Nanobody variants against an N-acetyltransferase domain-containing protein

Target, an N-acetyltransferase domain-containing protein: MDIHKLTEEEANEISTWTYDEPYTLYSFSGDAEVIEELLDGTYYGCCGENGEFIGYFCFGENAQVPGGRDANLYRGEDVVDIGLGMKPELTGKGMGEIFFQAGIAFATEELNSKMFRLSVATFNKRAIRLYKNIGFQVGPLFLSRGREFMLMEYERPSV

Starting nanobody: EVQLVESGGGLVQPGGSLTLSCAASGFTFSIYKMAWYRQAPGKKRELVAGILGGGITNYADSVKGRFTISRDNAKNSVYLQMNSLRAEDTAVYYCAAREPILFGYFDGREYWGQGTLVTVSS

In silico complex, binder last:
Amino acid sequence: MDIHKLTEEEANEISTWTYDEPYTLYSFSGDAEVIEELLDGTYYGCCGENGEFIGYFCFGENAQVPGGRDANLYRGEDVVDIGLGMKPELTGKGMGEIFFQAGIAFATEELNSKMFRLSVATFNKRAIRLYKNIGFQVGPLFLSRGREFMLMEYERPSV
Amino acid sequence: EVQLVESGGGLVQPGGSLTLSCAASGFTFSIYKMAWYRQAPGKKRELVAGILGGGITNYADSVKGRFTISRDNAKNSVYLQMNSLRAEDTAVYYCAAREPILFGYFDGREYWGQGTLVTVSS
Repeated sequence: MDIHKLTEEEANEISTWTYDEPYTLYSFSGDAEVIEELLDGTYYGCCGENGEFIGYFCFGENAQVPGGRDANLYRGEDVVDIGLGMKPELTGKGMGEIFFQAGIAFATEELNSKMFRLSVATFNKRAIRLYKNIGFQVGPLFLSRGREFMLMEYERPSV
Repeated sequence: EVQLVESGGGLVQPGGSLTLSCAASGFTFSIYKMAWYRQAPGKKRELVAGILGGGITNYADSVKGRFTISRDNAKNSVYLQMNSLRAEDTAVYYCAAREPILFGYFDGREYWGQGTLVTVSS
């Protein structure tokens, strides 16, 4: 998989993605403000070997949830927060673990981190199972705008 | 009540410098992305610069190397240092605040100041 700074063409495509319930919170609008954040340097696009756009990663503060920031849960100087999303028609086809591991490998090499953190809505049992299988450990629960989130952390083993 | 109040606008000659300030109140400033936008007469409002709570910045290509955005979370303030000003920088400048877009947080709700006029003219 090829991971690169998100392009304008990719940001425009992402802004059209819609997810079915209960995953509608992951859908973006086509508003200019959404495109502006997608292009602010914190987002990365991921393409497969055929050049097909698979999904995106977000690293850092934009991957943090406001309720978790209010509760001061995002501590540590060396921890990279991860956000991600796959193209809707590619979800549920067994690609999630390969996709996520590519993002971890990229962040390890390009951002020089071995400590990773993510926030996941607790209704998303499929994603939580995937993260546990990779090695993420369950952390605190918190509320943000009435939604329950789980913080999860992973330290990549030494080679 | 959320308020964003811009100041520091005025008349300046080409090549000059100006510092804009935005004082924020009514929300937890440190967790919001802050930004400066501008709107010239007859043109669409455009992003000039943005800054995350942790200090990561982004700039429009037209202002890179000339403008610097900064924030002081202890004073609930965001700044725009504008150097090497050109006539095309003439606009009303707006301070804005918004939450990140992930996890369904962006619902069209964002906060705006009333704007401060910058005129670059000889």

All structures here were computed, so every effect on binding is a prediction rather than a measurement.

1. The first variant had isoleucine in place of Arg98 in the nanobody's CDR3 (numbered sequentially along the chain). The starting design had no reliable placement on the target, so the arginine's partners were unknown. Predicted binding was weaker. The variant could not be placed reliably either, and the starting design remained the current lead.

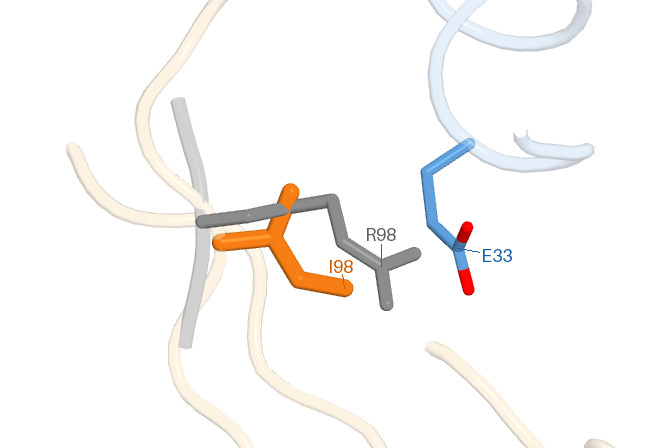
Isoleucine (orange) in place of Arg98 (gray) near target Glu33 (blue), with the old binder overlaid on the new pose. Each close-up shows one of several predicted models, with close polar atoms joined by dashes; the description keeps to bonds found in a majority of the models.

2. Three changes came together: asparagine in place of Leu52 in CDR2 and, in CDR3, glutamate in place of Phe106 and tyrosine in place of Glu110. None of the old residues had known contacts. The variant ranked lower than the current lead. Its pose was uncertain, and no single change could be blamed.

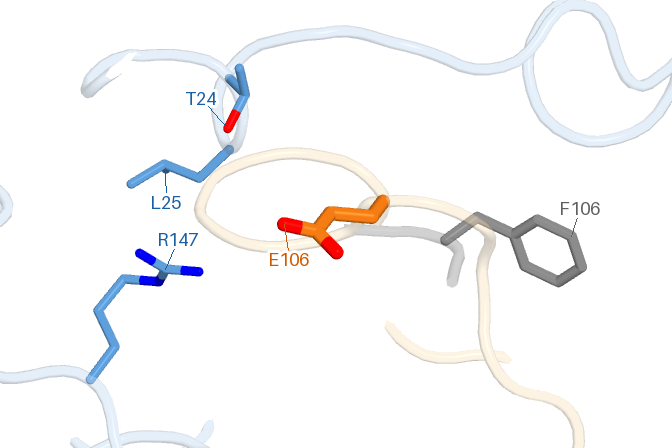
Glutamate in place of Phe106, overlaid on the new pose with target Thr24, Leu25 and Arg147.

3. This variant combined alanine in place of Gly55 in CDR2 with lysine in place of Glu99 and tyrosine in place of Leu102 in CDR3. The set was predicted to destabilize the complex. Backbone freedom, charge and bulk had all changed at once, with no dependable contacts to interpret.

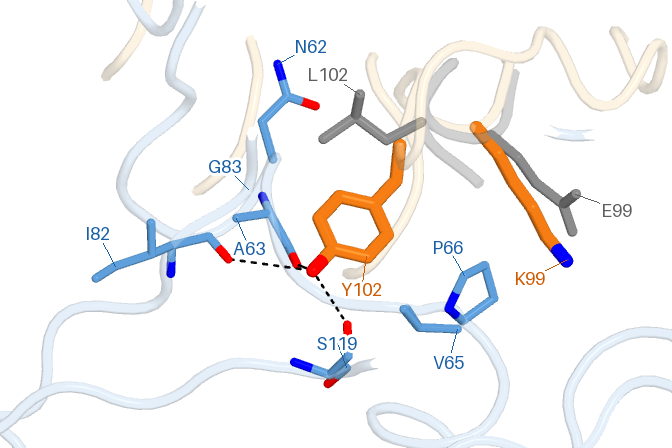
Tyrosine in place of Leu102 and lysine in place of Glu99, with target residues including Asn62, Val65, Pro66 and Gly83.

4. Methionine in place of Ile101 exchanged a branched CDR3 side chain for a longer, more flexible one. The change was predicted to diminish binding. Keeping the position hydrophobic was evidently not enough, though the model was too uncertain to show why.

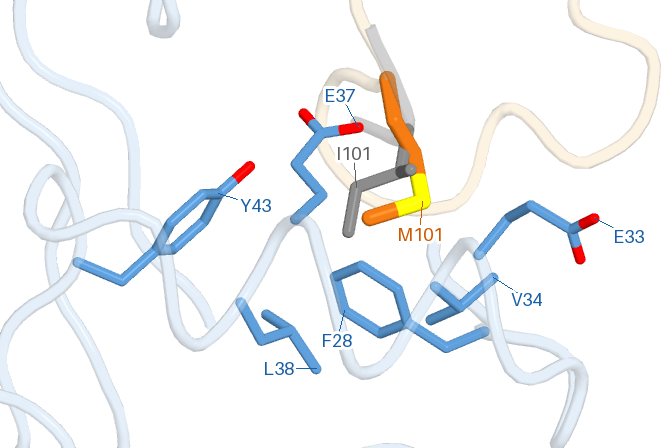
Methionine in place of Ile101, with target residues including Phe28, Glu33, Val34 and Glu37.

5. At the same position, arginine in place of Ile101 introduced a positive charge. This variant also ranked lower, again without a trustworthy pose. The current lead kept its isoleucine.

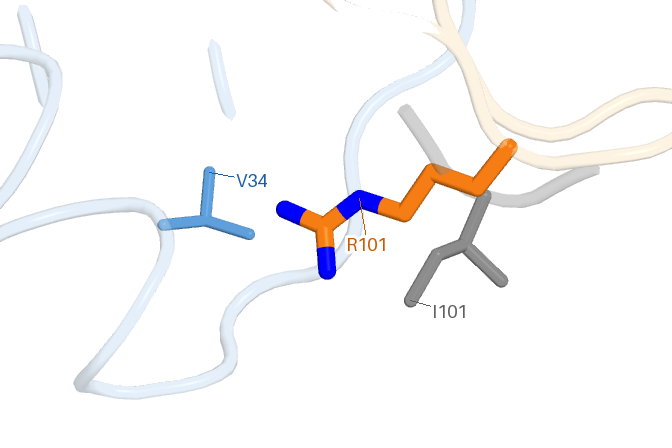
Arginine in place of Ile101, overlaid on the new pose with target Val34.

6. CDR3 next received glutamine in place of Arg98, asparagine in place of Phe103 and tyrosine in place of Glu110. Together they gave weaker predicted binding. The interface remained unresolved, and the three effects could not be separated.

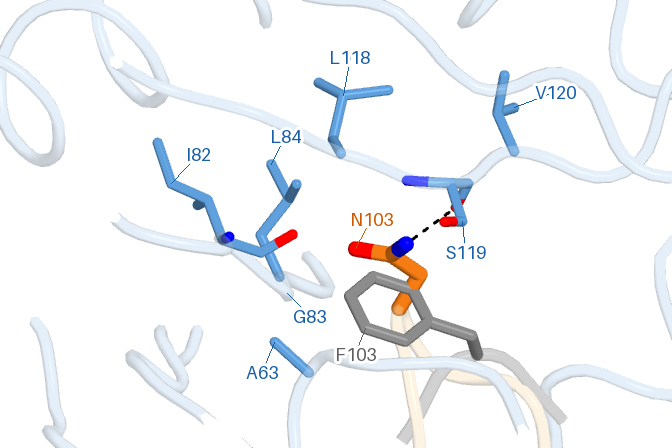
Asparagine in place of Phe103, overlaid on the new pose with target residues including Ala63, Gly83, Leu84 and Ser119.

7. Tryptophan in place of Leu102 put a large aromatic side chain into CDR3. It was predicted to destabilize the complex. Both variants with an aromatic residue here had ranked lower, which might reflect a size limit, but neither gave a pose firm enough to check.

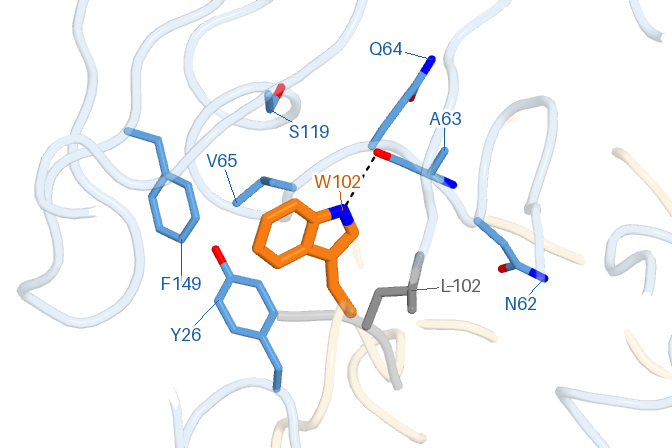
Tryptophan in place of Leu102, with target residues including Tyr26, Ala63, Val65 and Phe149.

8. In CDR1, glutamate in place of Ile31 replaced a hydrophobic side chain of unknown contacts with an acidic one. The variant ranked below the current lead, still the starting design. No reliable contacts explained the result.

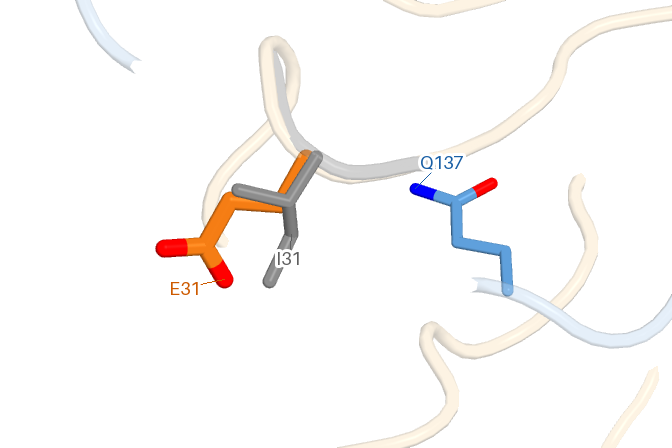
Glutamate in place of Ile31, overlaid on the new pose with target Gln137.

9. Asparagine in place of Ile31 made the same position polar but neutral. Predicted binding was stronger, and this variant became the current lead. The nanobody now had a credible pose, in which Asn31 rested against target Arg69 and hydrogen-bonded to it through the binder's backbone. A small amide probably suited this charged surface better than isoleucine, while glutamate may have been repelled by nearby target Asp70.

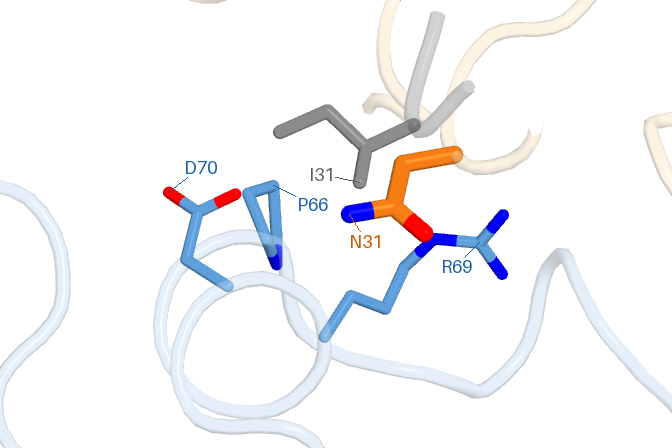
Asparagine in place of Ile31, with target Pro66, Arg69 and Asp70.

10. Glycine in place of Ser30 altered the neighboring CDR1 residue, whose backbone hydrogen-bonded to target Arg69. Predicted binding was essentially unchanged, and the current lead kept serine. Gly30 made no consistent target contact, suggesting that this hydrogen bond contributed little.

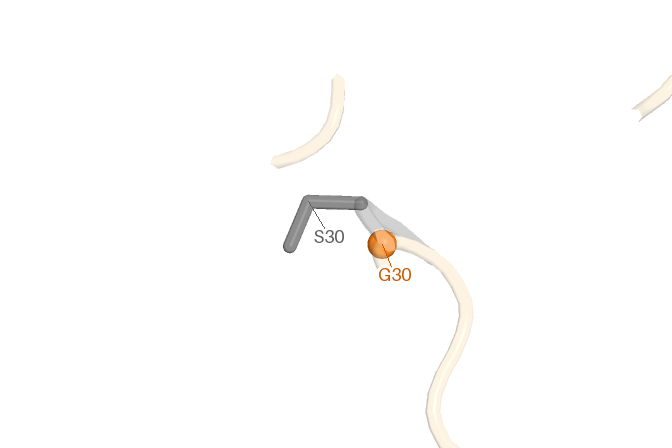
Glycine in place of Ser30, with no target residue close enough to be drawn.

11. This variant had phenylalanine in place of Tyr32 in CDR1, plus tyrosine in place of Gly108 and arginine in place of Glu110 in CDR3. Tyr32 had grazed target Arg69, Gly108 had grazed target Arg145, and Glu110 had sat near the like charge of target Glu33. The combination was predicted to stabilize the complex and became the current lead. Arg110 lay against target Glu33 and formed a salt bridge with it, whereas Phe32 and Tyr108 made only glancing contacts. Elsewhere, binder Arg98 gained a salt bridge to target Glu37. Relief of charge repulsion was a plausible reason, although no change was tested alone, and earlier combinations that replaced Glu110 with tyrosine had ranked lower.

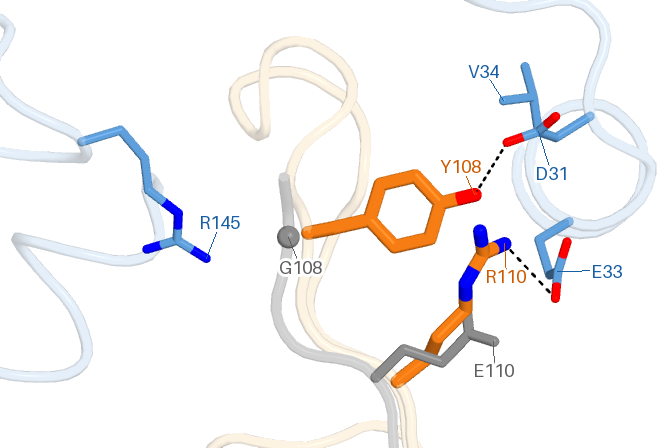
Arginine in place of Glu110 and tyrosine in place of Gly108, with target Asp31, Glu33, Val34 and Arg145.

12. Isoleucine in place of Asn31 restored the starting residue in CDR1. In the current lead, Asn31 lay against target Arg69 and hydrogen-bonded to it through both backbone and side chain. Predicted binding was far weaker, so asparagine stayed. Ile31 retained the packing and the backbone's hydrogen bond, but its hydrocarbon side chain could not bond to the backbone of target Arg69. That interaction probably explained much of asparagine's advantage.

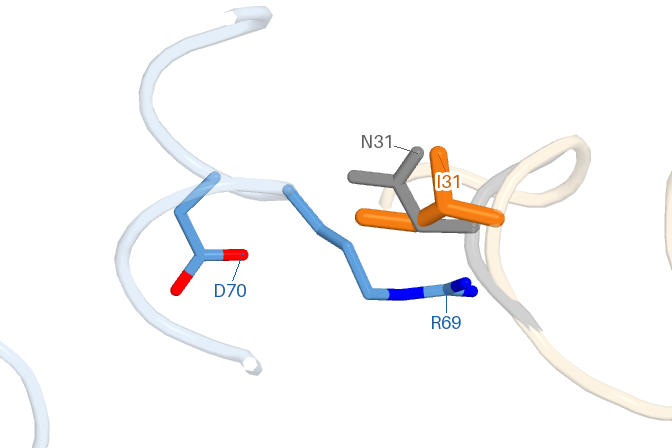
Isoleucine in place of Asn31, with target Arg69 and Asp70.

13. CDR3 received glutamate in place of Leu102, methionine in place of Phe103 and valine in place of Arg110. Leu102 had nestled against target Phe28, Tyr56 and Gly83, Phe103 had touched target Tyr26, Ala63 and Val65, and Arg110 had paired with target Glu33. The variant ranked far lower and was dropped. It no longer had a reliable pose. Putting a charge among aromatic rings was a likely cost, but losing the phenyl ring or the salt bridge could also have mattered.

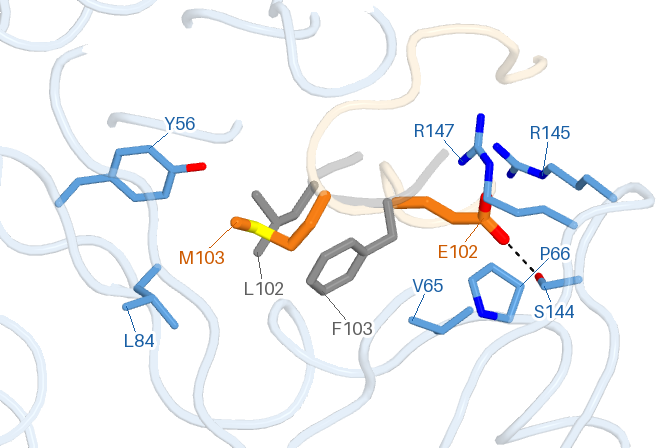
Glutamate in place of Leu102 and methionine in place of Phe103, with target residues including Tyr56, Val65, Leu84 and Arg145.

14. Proline in place of Phe106 removed a CDR3 ring that had leaned on target Phe28 and Ser29. The change was predicted to boost binding and was carried forward. Pro106 only brushed target Arg147, but binder Leu102 gained contact with target Val34 and Leu38, and binder Arg98 formed a salt bridge with target Glu36. Some packing by binder Ile101 and Phe103 was lost. Because proline restricts the backbone, it may have acted by favoring a better-fitting loop shape.

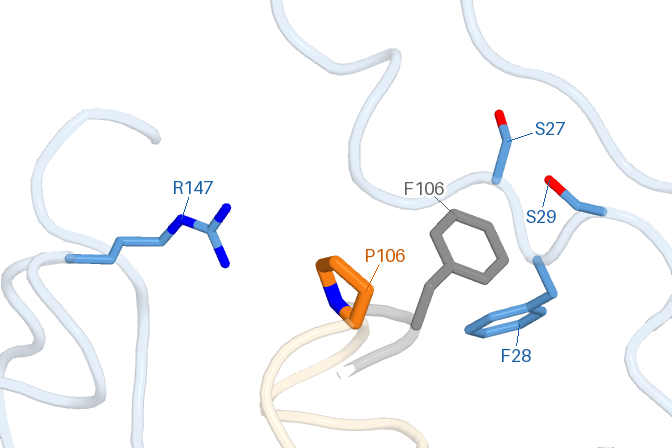
Proline in place of Phe106, with target Ser27, Phe28, Ser29 and Arg147.

15. Phenylalanine in place of Thr57 enlarged a CDR2 residue that had only just reached target Asp40. It was predicted to destabilize the complex greatly, and threonine was kept. Phe57 found no lasting partner. Binder Leu52 shifted from target Glu61 to Asp40, and binder Gly53 and Gly54 lost their backbone hydrogen bonds to target Glu61. The ring probably disturbed CDR2, at a cost that a new hydrogen bond from binder Lys33 to target Asn62 did not offset.

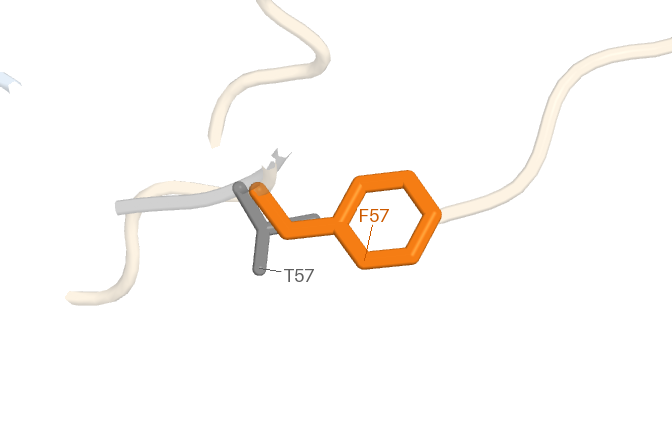
Phenylalanine in place of Thr57, with no target residue close enough to be drawn.

16. Tyrosine in place of Phe103 came with asparagine in place of Arg110, both in CDR3. Phe103 had lain among target Tyr43, Tyr56, Cys58, Ala63, Gly83 and Leu84, while Arg110 had formed its salt bridge with target Glu33. The variant ranked higher and became the current lead. Tyr103 sat against target Tyr26, Ala63, Val65 and Gly83 and hydrogen-bonded to the backbone of target Leu84, while Asn110 merely skimmed target Glu33. A satisfied hydroxyl in the pocket may have outweighed the lost salt bridge, though the two changes were not separated.

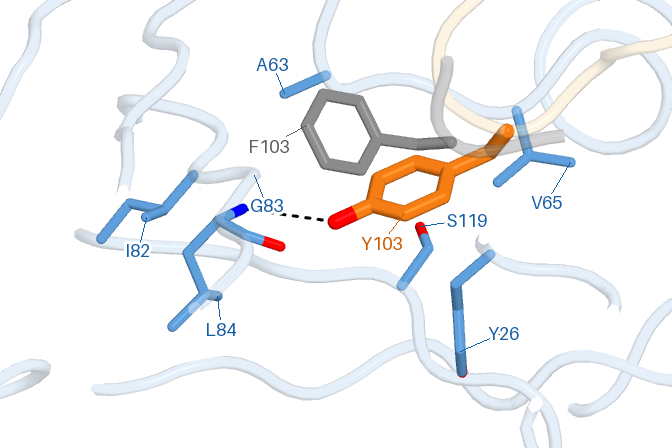
Tyrosine in place of Phe103, with target residues including Tyr26, Ala63, Val65, Gly83 and Leu84.

17. Valine in place of Arg98 shortened a CDR3 side chain that had rested on target Glu33 and formed a salt bridge with target Glu36. Predicted binding was much weaker, so arginine stayed. Val98 made no consistent target contact, and the binder's framework residue Tyr37 lost its hold on target Glu36. This acidic patch seemed to favor a long, positive side chain, consistent with the lower rank of the variants carrying isoleucine or glutamine here.

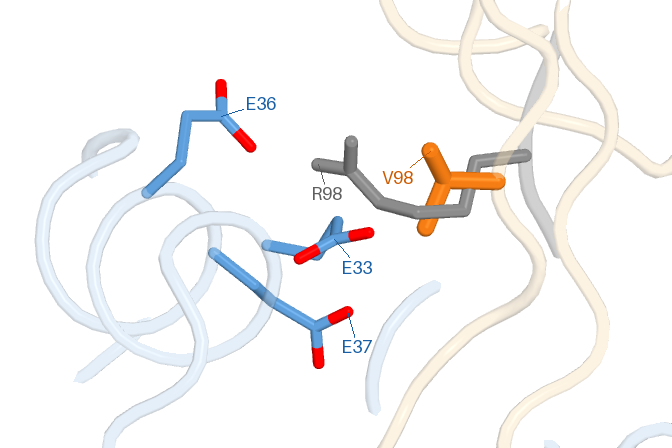
Valine in place of Arg98, with target Glu33, Glu36 and Glu37.

The best design overall was variant 16: EVQLVESGGGLVQPGGSLTLSCAASGFTFSNFKMAWYRQAPGKKRELVAGILGGGITNYADSVKGRFTISRDNAKNSVYLQMNSLRAEDTAVYYCAAREPILYGYPDYRNYWGQGTLVTVSS

It ranked far higher than the starting design and had a confidently predicted interface. It carried asparagine in place of Ile31, phenylalanine in place of Tyr32, tyrosine in place of Phe103, proline in place of Phe106, tyrosine in place of Gly108 and asparagine in place of Glu110.

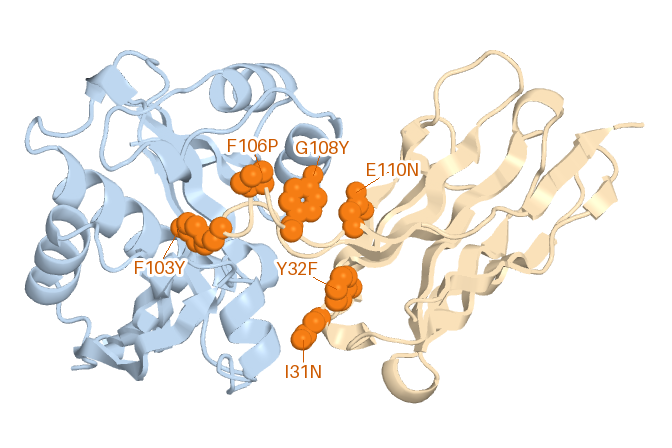
The final complex, with the target in pale blue, the binder in pale orange and side chains that differ from the start as orange spheres.

Against this target, the predictions favored an interface centered on a hydrophobic stretch of CDR3. Binder Ile101 lay along the target helix bearing Glu33, Val34 and Glu37, and binder Leu102 sat among target Phe28, Tyr43 and Tyr56. Branched aliphatic side chains fared best at both positions. Binder position 103 appeared to suit an aromatic ring, with tyrosine able to bond to the target backbone, and position 106 favored proline despite little direct contact.

Around this core, the predictions favored matched polar groups: arginine at binder position 98 facing target Glu33 and Glu36, asparagine at position 31 against target Arg69, and a small threonine at position 57, which seemed to keep the CDR2 glycines on target Glu61. A neutral residue was acceptable at binder position 110. The models argued against a short hydrophobic residue at binder position 98, isoleucine or glutamate at 31, a bulky ring at 57, longer side chains at 101, and aromatic bulk or, less certainly, negative charge at 102.